Biochemist: The target is the bleomycin resistance protein from Bacillaceae: MIIPIFRIFDIEKTHSFYIKYLGFKMDWKHQYEENMPFYFQVSLNDAVLHLSEHHGDSSPGSAIRIKINELKSYHSLLSEKEYSYSKPAVEKTPWGTIELTVIDPFSNKITFYEEIE

The starting design is an 88-residue minibinder: NNYSAEEEAEMRRRIRELRAEVRELFRELEEAAERQDSERLRRFVRDWAEDFRYVVRFVRNGSGDPYANADILEYMVDKLKQALREAQ

Folding the sequences together gives this model.
């Protein structure tokens, strides 16, 4: 199992994007001391992701791919939500997947994909 | 795709201006850190240099949503301005 770490800069934007918009579950949050940077674990189904305000844990502009089921249903759910930025579209690839790409407020990219059988 | 050609052109101009401002403010902060011989300012510069570099590069390439790109650049401008105010 691999857990990616994304660089973040703002807790409220993190919650709005990952929890409210994408529907990730907030598993836990950690702060070493009061006024120190936060570190979060979030999950969506089997996918686990870490989000860090700490310098050096990661850099902005990271990218991951997450395999999911029922991608078109997920896209429909996202389309019904209010979110400030452009809405993603489902794309079909020549190598047998459908894909949905989102970019968080900190320049990190997630491509959700489902294999077409 | 979600935006008109005019809106895209305006956002490209806005992003260019914000990128230039981030670079200028960071240079000013580097100069202040050296001029004042300030360990606090030198630490800020070391901690944030990579973050600023990666975001400025990412948005230059035209990836992502232009309003999100402007927002993160504005955050960085505000962060740099705050550091410069505290240096005075």

How does it sit?

Structural biologist: All structures and binding effects here are predictions, not measurements. Binder helices 2 and 3 surround target F9. Binder D51 forms a salt bridge with target R7 and, like binder W48, hydrogen-bonds to target H55. The start of helix 3 and its preceding loop meet target Y85 and S86.

Biochemist: The first step edits the binder with Y3L, W48V, V55I and F58Y. What happens?

Structural biologist: The original residues touch target S86, F9/H55, P60 and G61/S107, respectively. Predicted affinity is far lower, and no reliable pose emerges. Losing the tryptophan ring may contribute, but the edits cannot be separated.

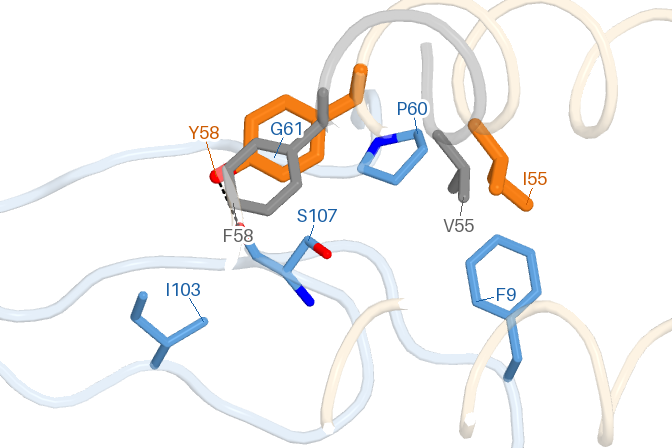
F58Y and V55I near target F9, P60 and S107, with old side chains gray, new ones orange and target residues blue. Only one of the repeated predictions is pictured each time, with dashes for its possible hydrogen bonds; a bond that most other predictions lack is treated as absent in the text.

Biochemist: What about D47Y with Y54H?

Structural biologist: On helix 2, D47 meets target H55, and Y54 rests against target S59 and P60. The variant is far inferior by the score. Its placement is uncertain, so contacts cannot explain why.

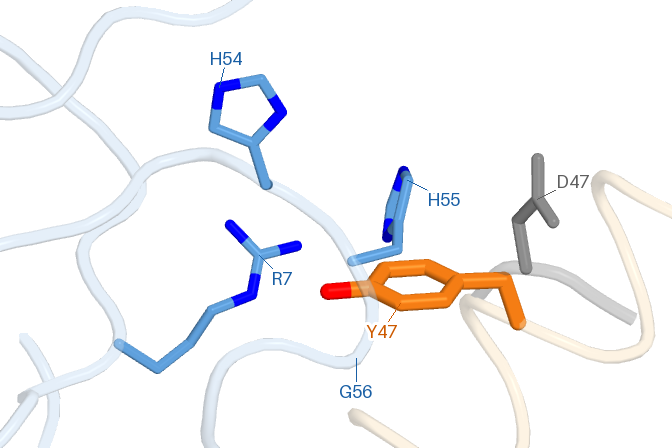
D47Y near target R7 and H55, with the variant laid onto the earlier pose.

Biochemist: And Y3W with Y75L?

Structural biologist: Y3 touches target S86, and Y75 target F9. Predicted affinity is lower. The leucine reaches target F9, D10, K13 and F106, but the tryptophan finds no steady partner. The binder shifts, losing hydrogen bonds to target S59 and the S86 backbone, which may outweigh the added packing.

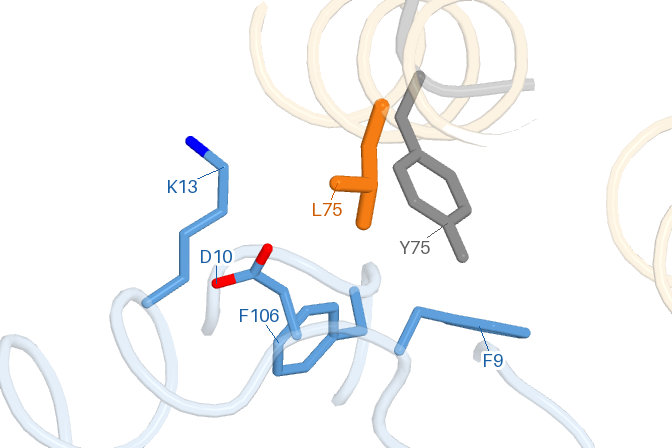
Y75L beside target F9, D10, K13 and F106.

Biochemist: How about F58Y with D65M?

Structural biologist: F58 lies against target G61 and S107, while loop residue D65 hydrogen-bonds to target S86. Predicted affinity is far lower, with no dependable pose. Methionine cannot replace aspartate's polar bonding, though the tyrosine hydroxyl could also be responsible.

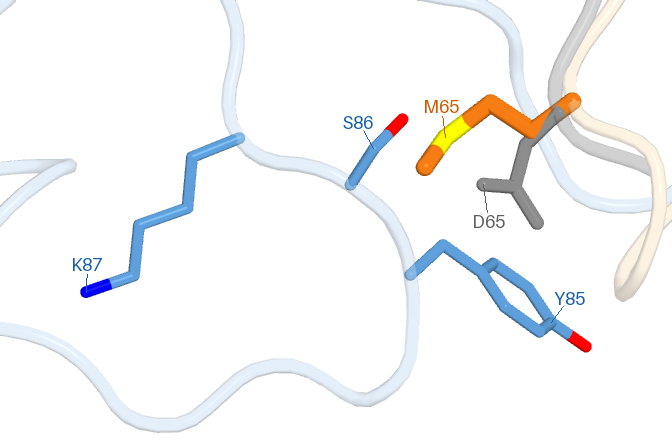
D65M near target Y85, S86 and K87, with the variant laid onto the earlier pose.

Biochemist: What comes of E31A, F58L, D65E and D71N?

Structural biologist: E31, on helix 1, has no steady target contact. F58 touches target G61 and S107; D65 and D71 hydrogen-bond to target S86 and Y85, respectively. This design is far superior by the score and becomes the current lead. L58 covers target P60 and G61. E65 touches target I103 and bonds through its backbone to target S107. N71 meets target K13 and hydrogen-bonds to the target P105 backbone. Binder A68 trades target Y85 for P105, F106 and S107, suggesting a better-seated helix 3, though no single edit earns the credit.

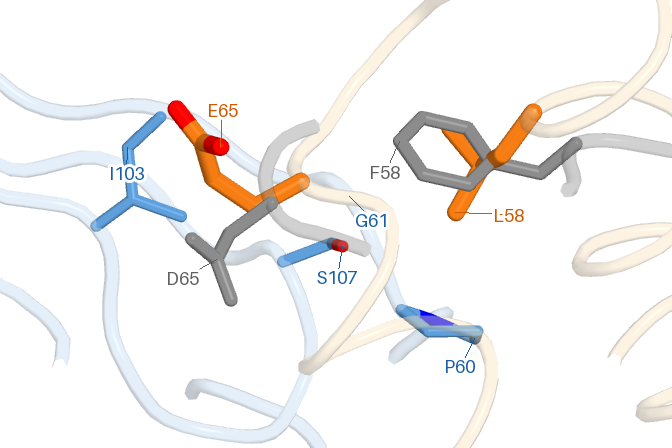
D65E and F58L near target P60, G61, I103 and S107, with the old binder laid onto the new pose.

Biochemist: From that lead, what do N2H, Y54M, L58I and Y67P do?

Structural biologist: N2 grazes target S86 and K87, Y54 and L58 flank target P60, and Y67 contacts target Y85 and I103. Predicted affinity is far lower. I58 loses target G61, and P67 loses a hydrogen bond to the target I103 backbone. Proline might also disturb helix 3.

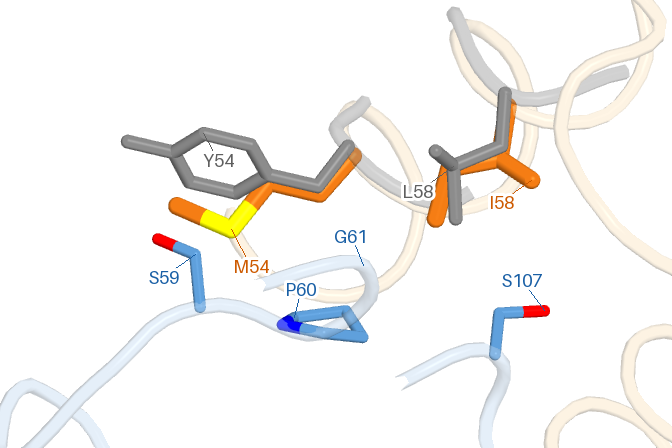
L58I and Y54M beside target S59, P60 and G61.

Biochemist: And N2Y with E65L?

Structural biologist: N2 is peripheral, while E65 engages target I103 and S107. Predicted affinity is essentially unchanged, so the current lead stays. Y2 reaches target Y85, and L65 keeps both the packing and the backbone bond, suggesting that negative charge is dispensable here.

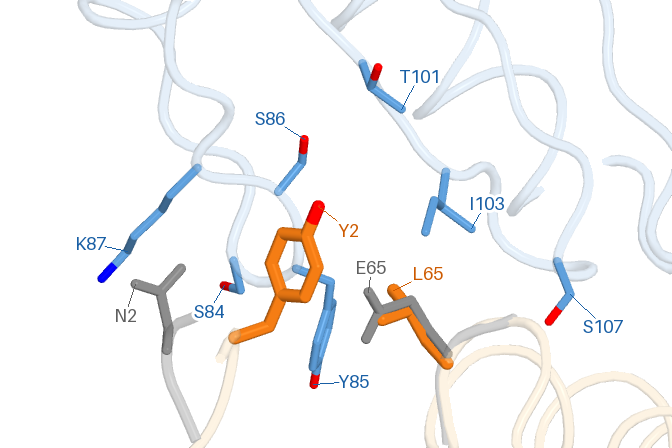
E65L and N2Y near target Y85, I103 and S107.

Biochemist: What about Y54F with E65R?

Structural biologist: Y54 touches target S59 and P60, and E65 target I103 and S107. The pair is inferior by the score. F54 keeps its packing, but R65 loses the backbone bond to target S107. That, with reduced packing elsewhere on target F9 and H55, may explain it.

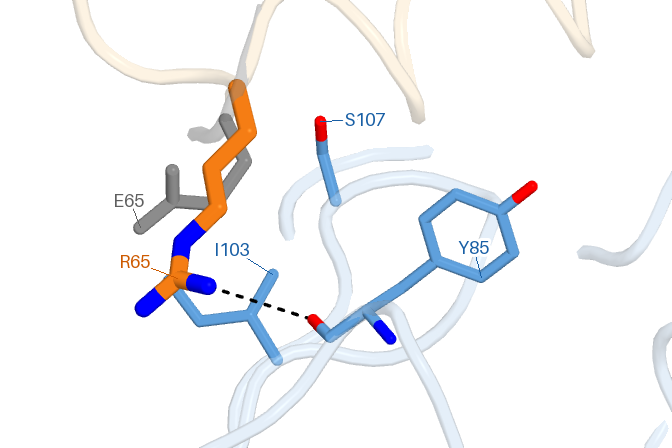
E65R near target Y85, I103 and S107.

Biochemist: How do G64M and I72E fare?

Structural biologist: G64 skims target S107, and I72 nestles among target F9, P60 and F106. Predicted affinity is far lower, and the placement is unresolved. Burying a carboxylate in that hydrophobic patch is probably costly.

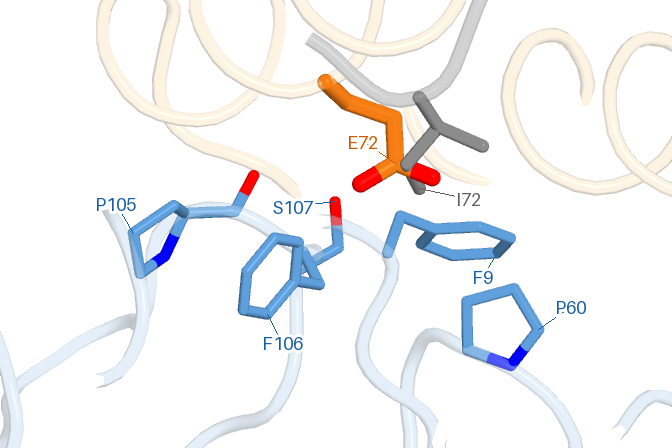
I72E among target F9, P60 and F106.

Biochemist: And W48T with N71W?

Structural biologist: W48 covers target F9 and H55; N71 meets target K13 and P105. The result is far inferior by the score. T48 loses steady contact, W71 adds packing on target F106 but loses the bond to target P105, and the pose shifts. Either loss could matter.

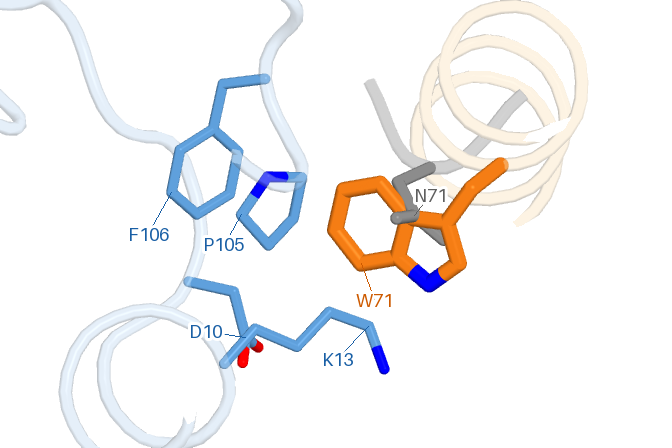
N71W beside target K13, P105 and F106.

Biochemist: What of N71Y with I72W?

Structural biologist: N71 bonds to target P105, and I72 touches target F9, P60 and F106. Predicted affinity is far lower, without a trustworthy pose. Two bulky neighboring rings may overcrowd this face of helix 3.

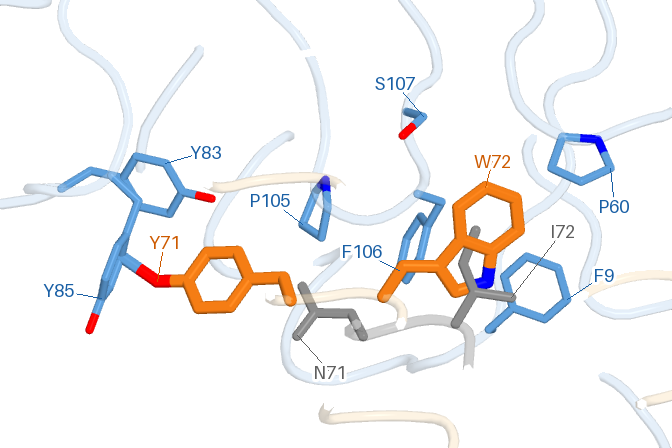
I72W and N71Y near target F9, P60, P105 and F106.

Biochemist: And Y67W with Y75K?

Structural biologist: Y67 touches target Y85 and bonds to the target I103 backbone; Y75 touches target F9 and D10, bonding to the former's backbone. The variant is superior by the score and becomes the current lead. Both bonds go, but W67 spreads across target Y83, S84, Y85, D104 and P105, while K75 keeps target F9 and forms a salt bridge with target D10. Broader packing, charge pairing or both may help.

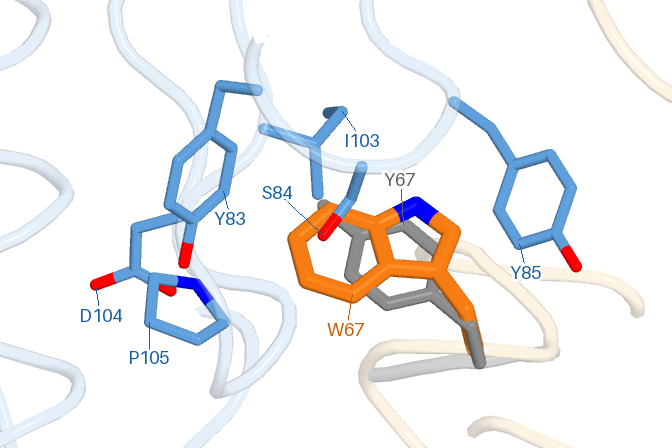
Y67W beside target Y83, S84, Y85, D104 and P105.

Biochemist: From there, what about E7V, Y54F, W67Y and I72K?

Structural biologist: E7 brushes target Y85, Y54 meets target S59 and P60, and W67 and I72 cover the target's Y85 and F9 patches. Predicted affinity is far lower, with no clear pose. Charge at binder position 72 is again a plausible cause.

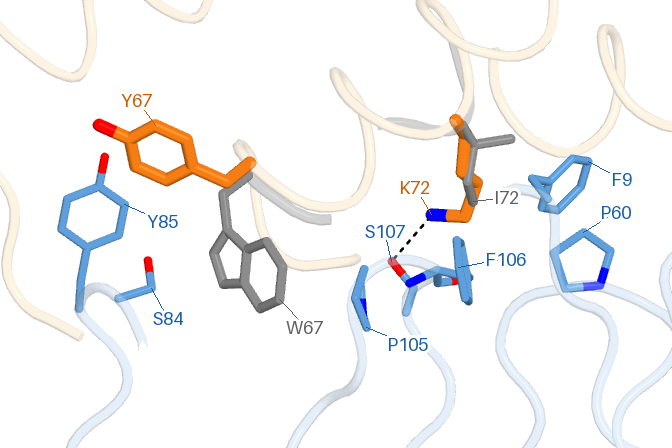
W67Y and I72K near target F9, P60, Y85 and F106.

Biochemist: What follows from M11Y, E65R, N71F and I72V?

Structural biologist: M11 grazes target Y85, E65 and N71 bond to target S107 and P105, and I72 fills the hydrophobic patch. This step is far inferior by the score. F71 touches target D10, K13 and F106, but both hydrogen bonds vanish and V72 loses target P60. The losses probably add up.

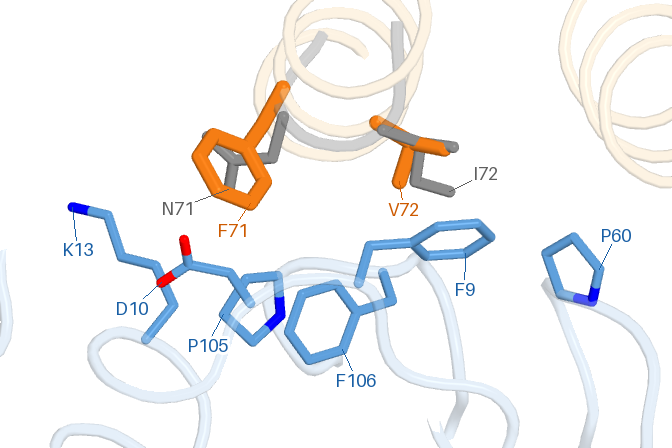
N71F and I72V near target F9, K13, P60 and F106.

Biochemist: And D47V, L58K, G64M and A68V?

Structural biologist: D47 touches target H55, L58 target P60 and G61, and the small G64 and A68 lie by target S107. Predicted affinity is far lower. The binder shifts: V47 meets target M36 and P37, K58 and M64 meet target P60, and V68 retains only target F106. Larger side chains may prevent the close fit.

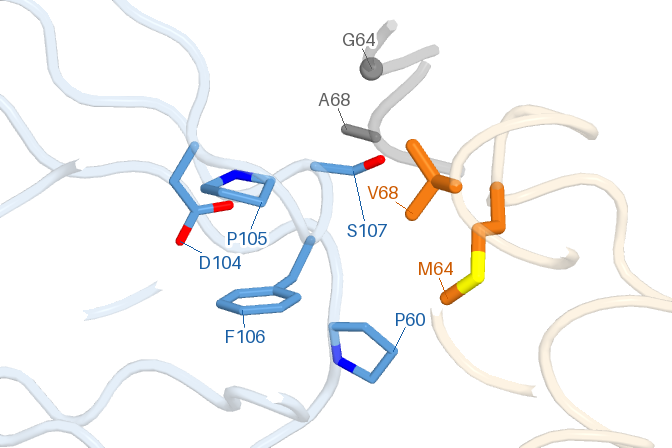
A68V and G64M near target P60, P105, F106 and S107.

Biochemist: How about Y3L with I72V?

Structural biologist: Y3 now touches target Y85, and I72 target F9, P60 and F106. The pair is inferior by the score. L3 has no steady contact, and V72 no longer reaches target P60; both may simply be too small.

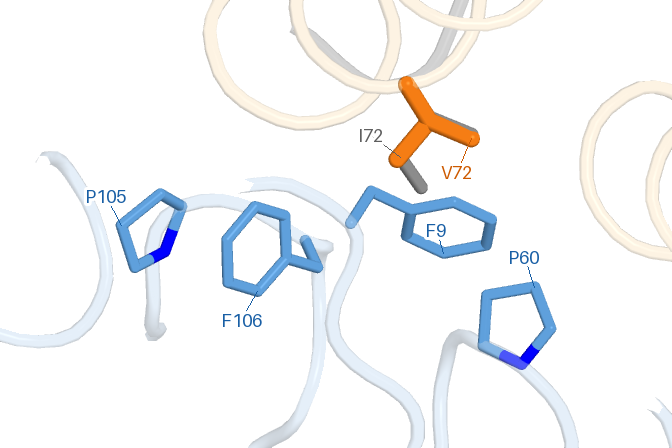
I72V among target F9, P60 and F106.

Biochemist: What do D47Y, D51E, A68I and N71Q give?

Structural biologist: Both aspartates contact target H55, D51 also pairs with target R7, and A68 and N71 meet target P105. Predicted affinity is far lower, and no reliable placement emerges. Every edit adds bulk, which may spoil closely spaced contacts.

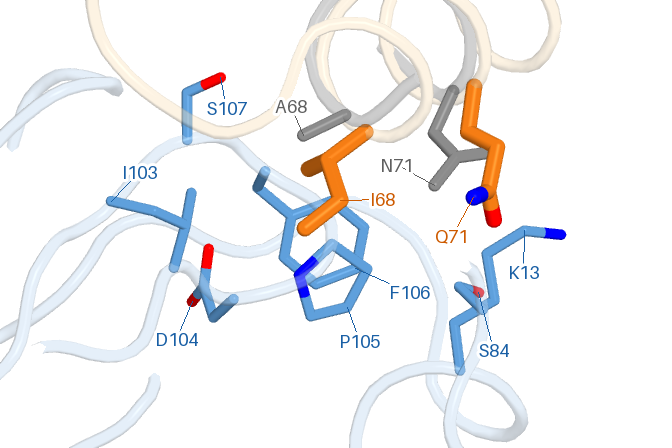
A68I and N71Q near target K13, P105 and F106, with the variant laid onto the earlier pose.

Biochemist: And I72V with K75Y?

Structural biologist: Both original residues touch target F9; I72 also reaches target P60 and F106, and K75 target D10. Predicted affinity is lower. V72 loses target P60, and Y75 trades the salt bridge for a bond to the target F9 backbone. Bonds to target P105 and S107 also disappear, suggesting a looser fit.

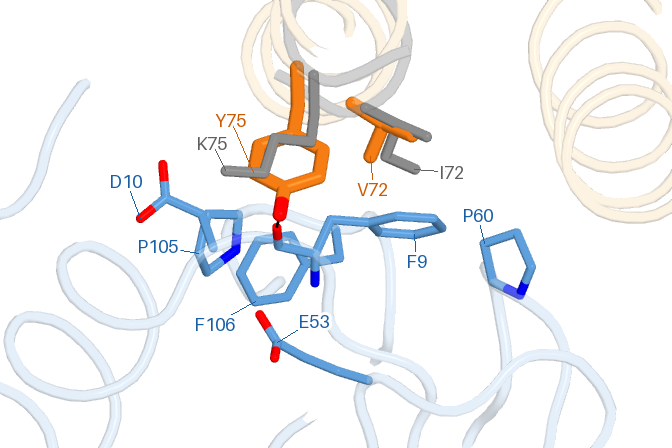
I72V and K75Y near target F9, D10, P60 and F106.

Biochemist: Which design is best overall?

Structural biologist: The one carrying E31A, F58L, D65E, Y67W, D71N and Y75K. It is far superior to the start by the score, with a confidently predicted interface: NNYSAEEEAEMRRRIRELRAEVRELFRELEAAAERQDSERLRRFVRDWAEDFRYVVRLVRNGSGEPWANANILEKMVDKLKQALREAQ

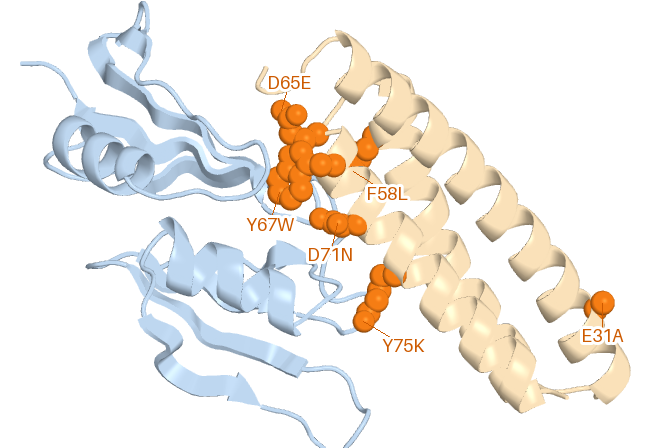
The final complex, with the target pale blue, the binder pale orange and side chains that differ from the start as orange spheres.

Biochemist: So what does this target want?

Structural biologist: The edits come in groups, so individual preferences are inferred. On binder helix 2, the predictions favor keeping aromatic W48 against target F9 and H55, acidic D51 against target R7, and Y54 and L58 over target P60. Binder position 65 seems to need its backbone bond to target S107 more than its charge.

On helix 3, they favor a broad ring at 67 for target Y83 to Y85, a small residue at 68, a short amide at 71 for the target P105 backbone, isoleucine at 72 for target F9, P60 and F106, and lysine at 75 for target D10. They disfavor shrinking binder W48, proline at 67, extra bulk at 68 or 71, and charged, larger or smaller replacements at 72.